The target was an N-acetyltransferase from Pseudomonadota.

Target sequence: MNYQLHIVPAAFVGRAWADGAHQLGRACATSGGEITGEQLKLLLSRGERDLIRIDLDGQAVGWAVTRIDQLPNVRALHVCELYAPGGHWLACSAQLAAMARANGCTELRCSAGPAQQRLYQRHLPWEPIYTTMRMPL

Starting binder sequence: SIEAYEEIVKKGDFGREALQAIAAFAYEKEFEASEELKKLIKEAEKKNSFFLEFLLTAFSKLPKERQKRALKKAKEKGFDDLVKEIKKFEKQ

Backbone model:
């Protein structure tokens, strides 16, 4: 199995959306509702995050959205959204790590609720760093 | 510089900024291939199946006179897939 990650240029996000990246809207709907699929498309079209097509042996099997987070002591590739059903989200993790290293990152990050955290930690060496908390107003 | 981008290619996957820069370099050098530039373009195409789209994006940002010259040079240097897509872009 040969996974490959392909960056979609911002000007072509609309075509990629029609070709299947709209499925990321399903990931948005299940991840707390902070952003809709259409709002995500807009951020991607503006170049504010990177749209990634995940290929297996030349076939698109999923989509990811990433952002480089540069903090004073940490450079991380943040996987903001991921839609890769059929176990491909797990199987492509080595390629995501390679992309992060190529961009000078020392870690991958994601934002996960408790159920997602348990799932990820069963399969990969994810570590919690801190908890984001909210107080409704 | 081209030397900095060759180092990025050797190390692994291409980031968006690197792909944008390689695409711009192709037009800046008018596809006058040093061996290094040809290799860089070929690796970008292999590593990122949307590299042609990066080339089209960079083309669209050129002034019109530069676009005509870029198309001529791409034809002369044998970048047939790019030439085909530019012609479709211009006629539609």
């Amino acid at each position: 199995m040969n996974y490959q990650l392909h960056i979609v240029p911002a000007a072509f996000v609309g075509r990629a959306w029609a070709d299947g990246a709209h499925q990321l809207g399903r990931a948005c709907a299940t991840s707390g509702g902070e952003i809709t699929g259409e709002q995500l498309k807009l951020l991607l079209s503006r170049g504010e995050r990177d749209l990634i097509r995940i290929d297996l042996d030349g076939q698109a099997v999923g989509w990811a959205v990433t952002r480089i987070d540069q903090l004073p002591n940490v450079r991380a590739l943040h996987v903001c959204e991921l839609y890769a059903p059929g176990g491909h989200w797990l199987a492509c993790s080595a390629q995501l790590a390679a992309m992060a290293r190529a961009n000078g990152c020392t870690e991958l990050r994601c934002s996960a609720g408790p159920a997602q955290q348990r799932l990820y930690q069963r399969h990969l060496p994810w570590e919690p760093i801190y908890t984001t908390m909210r107080m409704p107003l | 510089s081209i030397e900095a981008y060759e180092e990025i290619v050797k190390k692994g996957d291409f980031g968006r900024e690197a792909l944008q820069a390689i695409a711009a370099f192709a037009y800046e050098k008018e596809f006058e291939a040093s061996e290094e530039l040809k290799k860089l373009i070929k690796e970008a195409e292999k590593k990122n199946s949307f590299f042609l789209e990066f080339l089209l994006t960079a083309f669209s940002k050129l002034p019109k006179e530069r676009q005509k010259r870029a198309l001529k040079k791409a034809k002369e240097k044998g970048f047939d897939d790019l030439v085909k897509e530019i012609k479709k872009f211009e006629k539609q």

All structures and binding effects described here were predicted by computation, not measured.

## Round 1: F50I

The swap F50I replaced an aromatic ring in a binder loop that rested against target H6, V8, P9 and R53. With F50I, the binder was expected to bind far less tightly than the starting design. No reliable bound arrangement emerged, suggesting that a compact, branched side chain could not cover the surface the ring had spanned.

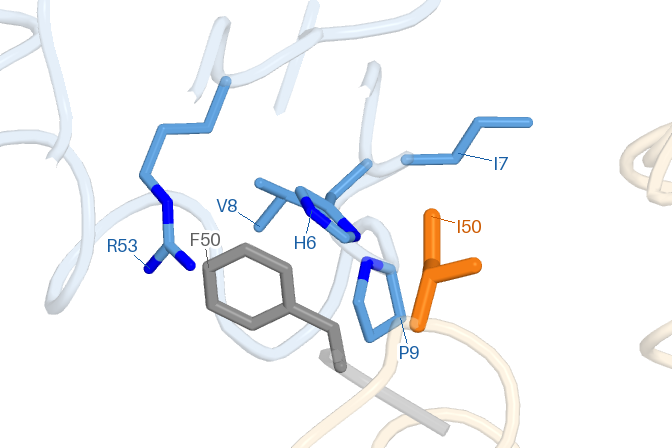
F50I overlaid on the starting pose, with the old side chain gray, the new one orange and target H6, I7, V8, P9 and R53 blue. In every panel, a dashed line is a polar contact in that particular model; some don't hold up in repeat predictions, and the text doesn't count them.

## Round 2: L19V

L19V shortened a leucine in the binder's second helix that leaned on target I7. In the model, this rendered the binder much less sticky toward the target. The variant could not be placed with confidence, perhaps because valine, though still hydrophobic, fell short of I7.

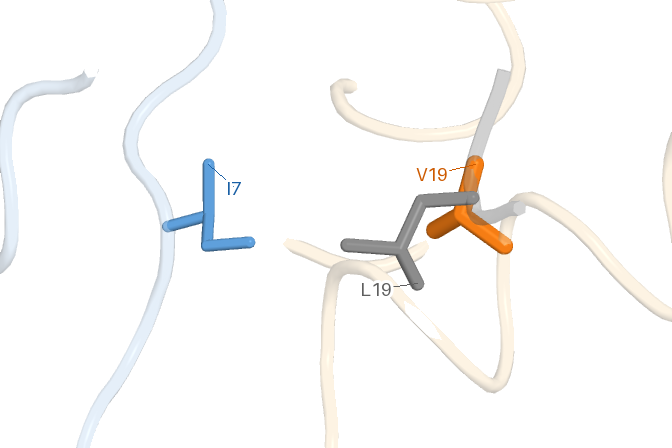
L19V beside target I7.

## Round 3: T57E

T57E replaced a threonine in the binder's fourth helix that only grazed target P9, A11 and F12. With this swap engineered in, the target was predicted to find the binder a far tighter partner, and the variant became the running best.

E57 lay against target P9 and A11 and hydrogen-bonded to the backbone of A10 and A11, while binder F54 gained contact with target V8. The longer side chain probably brought its carboxylate within reach of exposed backbone NH groups, which are good partners for an acid.

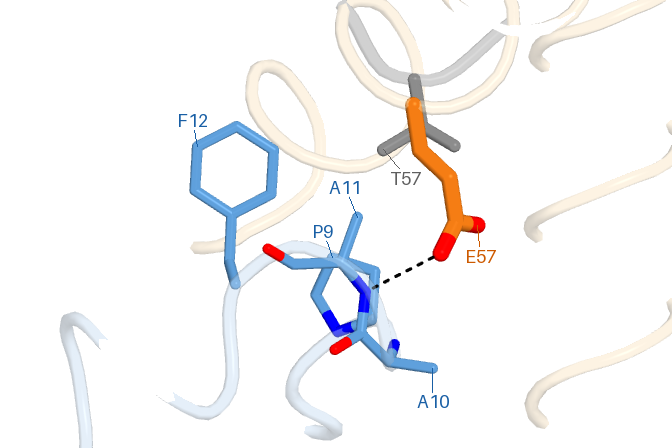
T57E with target P9, A10, A11 and F12.

## Round 4: F14L

F14L altered a binder loop residue that just brushed target A102. The binder was expected to bind about as tightly as the running best, and the swap was not kept. L14 skimmed target I7, and binder D13 picked up a contact with target A98. Position 14 seemed too peripheral for this change to matter.

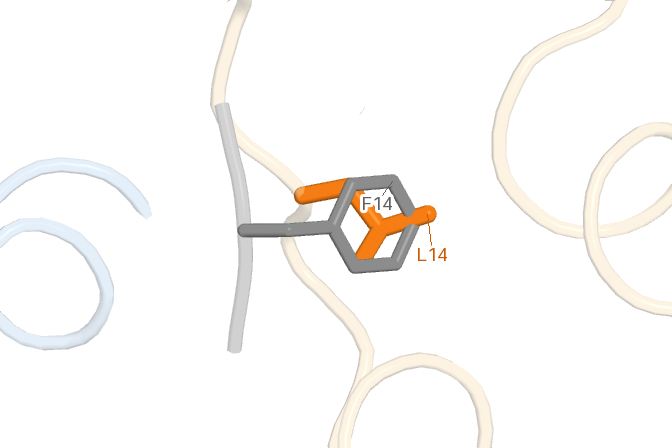
F14L, with no target residue near enough to draw.

## Round 5: G12F

G12F put a large ring on a binder loop glycine that had no consistent contact with the target. The swap left the modelled binder far less sticky, with no dependable bound pose. Direct contacts did not explain this, though the loop may have needed glycine's small size or backbone freedom.

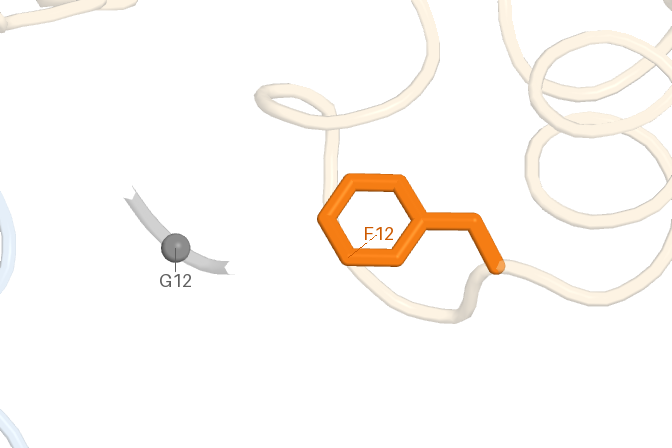
G12F overlaid on the running best's pose, with no target residue near enough to draw.

## Round 6: S49P

S49P replaced a binder loop serine that touched target H6, formed a backbone hydrogen bond with it and also hydrogen-bonded to target R53. The target was predicted to find this variant a much looser partner.

P49 still touched H6, but both bonds disappeared, as did the link from binder K46 to target Q4 and the contact of binder F50 with target I7. Proline has neither a backbone NH nor a hydroxyl, and its rigidity probably disturbed its neighbours too.

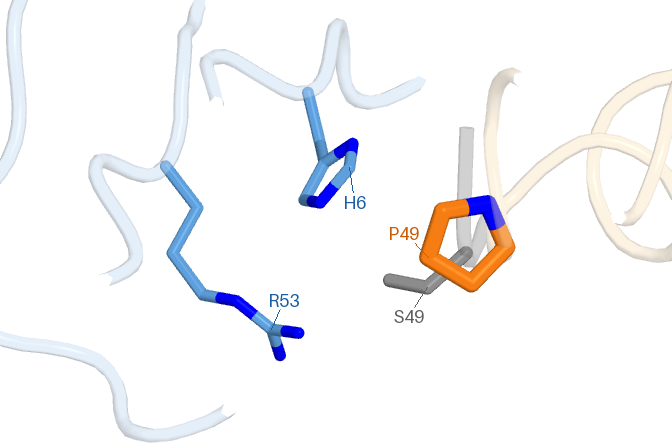
S49P with target H6 and R53.

## Round 7: E57K

E57K reversed the charge of the binder glutamate that touched target P9 and A11 and bonded to the backbone of A10 and A11. With E57K, the binder was expected to bind far less tightly. No convincing complex formed. Lysine's side chain cannot accept hydrogen bonds, so the result fitted the idea that this site favored an acceptor with enough reach.

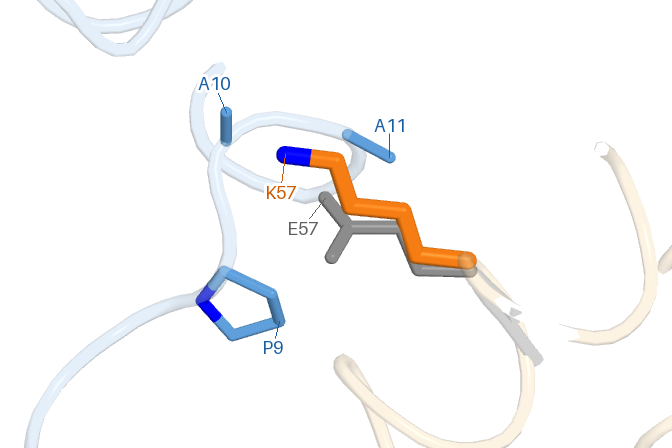
E57K overlaid on the running best's pose, beside target P9, A10 and A11.

## Round 8: R16L

R16L removed an arginine in the binder's second helix that lay against target I7 and D50, formed a salt bridge with D50 and hydrogen-bonded to the G47 backbone. In the prediction, this made the binder much less sticky.

L16 kept only the I7 contact, while binder F50 lost target I7 and binder F54 lost target V8. Leucine apparently could mimic arginine's hydrocarbon stem but not its charged tip.

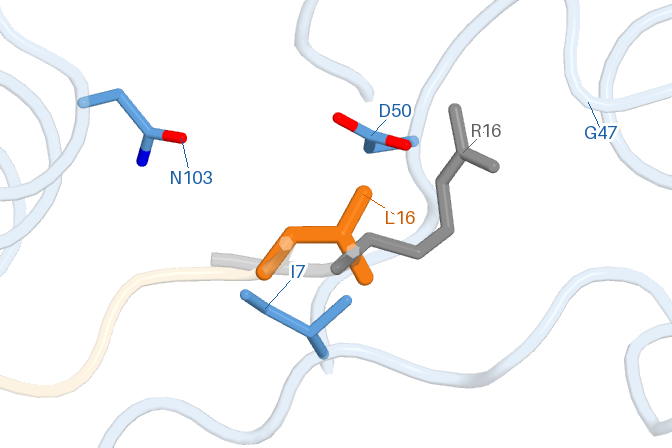
R16L with target I7, G47, D50 and N103.

## Round 9: F54V

F54V shrank a residue in the binder's fourth helix that covered target I7, V8 and P9. With valine built in, the binder was computed to be a far looser partner. Its position on the target became uncertain, likely because removing the ring left a gap over this hydrophobic stretch.

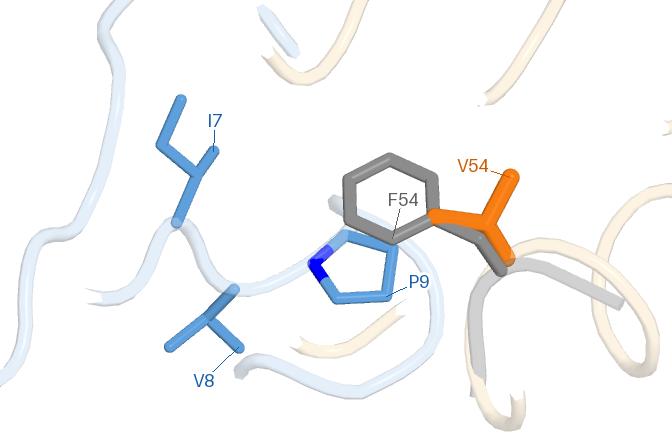
F54V overlaid on the running best's pose, beside target I7, V8 and P9.

## Round 10: K46H

K46H changed a lysine in the binder's third helix that made a backbone hydrogen bond to target Q4. With K46H, the binder was expected to bind less tightly. H46 held no lasting contact with the target. Histidine offers the same backbone groups, so it may have acted by shifting the local geometry.

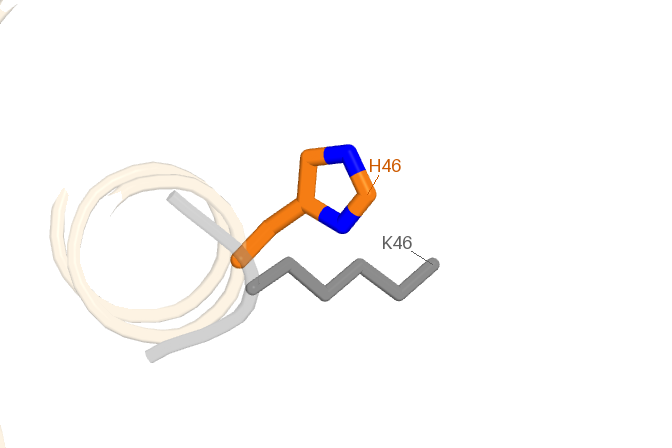
K46H, with no target residue near enough to draw.

## Round 11: E53F

E53F replaced a glutamate in the binder's fourth helix that sat against target P9 and F12 and formed a salt bridge with R15. The swap rendered the modelled binder far less sticky. F53 touched all three residues, but its packing apparently did not repay the lost charge pairing.

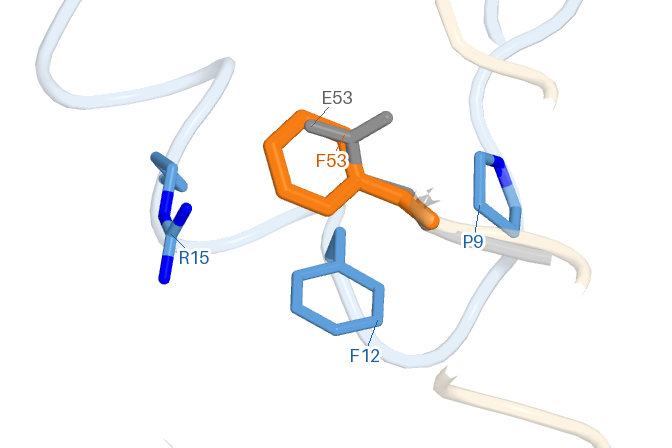
E53F with target P9, F12 and R15.

## Round 12: E53W

E53W put a larger ring in place of the same glutamate, beside target P9, F12 and R15. The target was predicted to find this binder an essentially unchanged partner, and E53 stayed.

W53 touched those three residues and reached target V8, although binder F50 lost target P9. Tryptophan's broader surface may have offset the missing salt bridge where phenylalanine's could not.

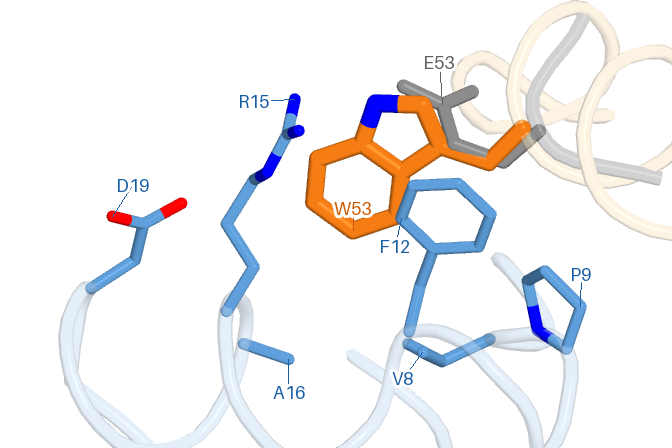
E53W with target V8, P9, F12, R15, A16 and D19.

## Round 13: L56V

L56V trimmed a leucine in the binder's fourth helix that rested on target F12. With L56V, the binder was expected to bind more tightly, and the swap joined T57E in the running best.

V56 still touched F12. In the binder's sixth helix, F89 now met target A11 and E85 formed a salt bridge with target R15, although K88 also brought a like charge near R15. Binder E53 no longer paired with R15. The smaller side chain possibly let that helix approach the target.

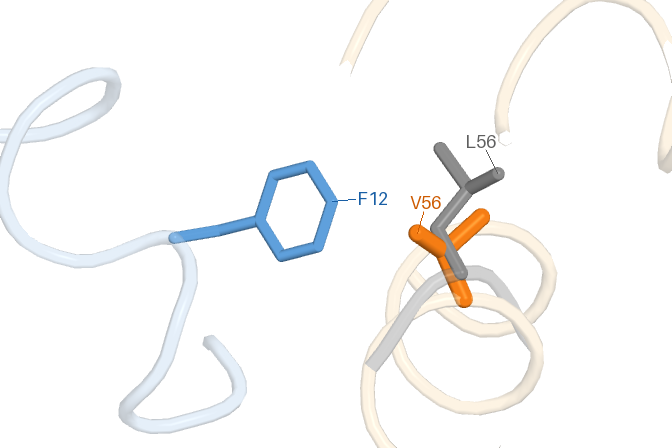
L56V beside target F12.

## Round 14: E53Y

E53Y replaced the binder glutamate that now simply lay against target P9 and F12. In the model, it made the binder less sticky than the new running best. Y53 kept both contacts, but binder S49 lost its packing against target H6. Unlike tryptophan, tyrosine reached no additional residue, so its bulk may have disturbed the fit without compensation.

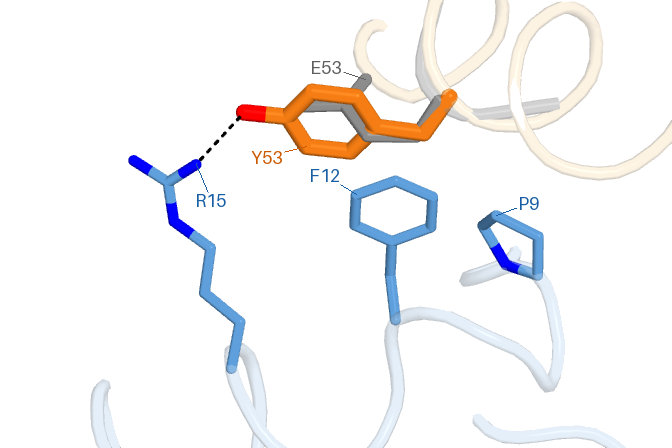
E53Y with target P9, F12 and R15.

## Round 15: E53D

E53D shortened the same glutamate next to target P9 and F12 while preserving its charge. The target was predicted to find this binder about as tight a partner as before, and the swap was not kept.

D53 retained both contacts and formed a salt bridge with target R15, which was no longer engaged by binder E85 or close to K88. One charge pair seemed to have been traded for another.

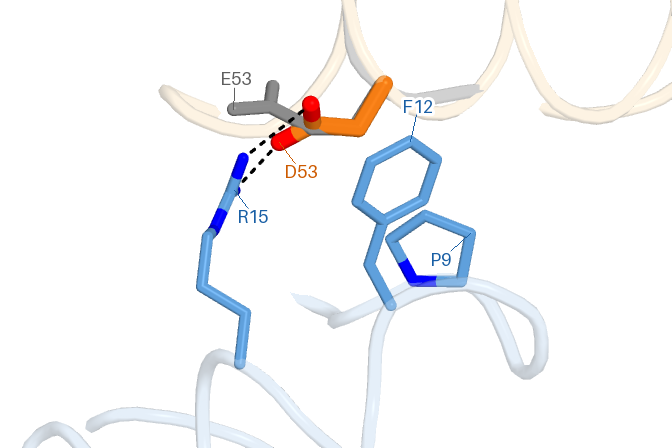
E53D with target P9, F12 and R15.

## Round 16: V56M

V56M lengthened the binder side chain resting on target F12. With V56M, the binder was expected to bind less tightly. M56 still touched F12, but binder F89 lost target A11 and F12, and binder K88 no longer sat near target R15. Like leucine, methionine may have held the sixth helix away.

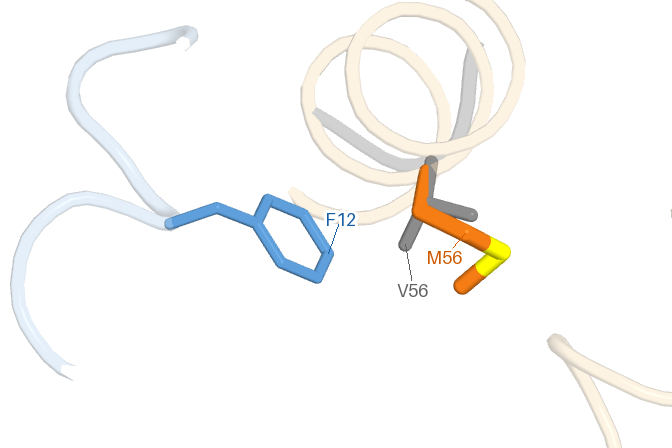
V56M beside target F12.

## What the target favored

The best design overall carried T57E and L56V. It had a confidently modelled interface and was predicted to bind far more tightly than the starting design.

Final binder sequence: SIEAYEEIVKKGDFGREALQAIAAFAYEKEFEASEELKKLIKEAEKKNSFFLEFLVEAFSKLPKERQKRALKKAKEKGFDDLVKEIKKFEKQ

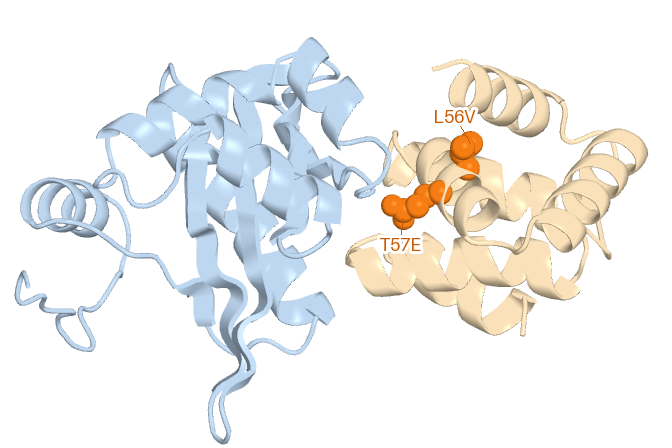
The whole final complex, with the target pale blue, the binder pale orange and the side chains changed by L56V and T57E as orange spheres.

The predictions favored a binder that covered target H6 through F12 with hydrophobic groups and secured the edges with polar bonds. On the binder, that meant aromatic rings at 50 and 54, leucine's reach at 19, arginine at 16 to pair with target D50, and glutamate at 57 to meet the backbone of target A10 and A11. Binder S49 and K46 supplied backbone hydrogen bonds, while a compact valine at 56 appeared to make room for E85 and F89. Position 53 accepted either acid or tryptophan, and position 14 tolerated leucine.

The models argued against smaller branched residues at binder positions 19, 50 and 54, leucine at 16, and a positive charge at 57. They also disfavored proline at 49, histidine at 46, a bulky ring at 12, phenylalanine or tyrosine at 53, and longer side chains at 56.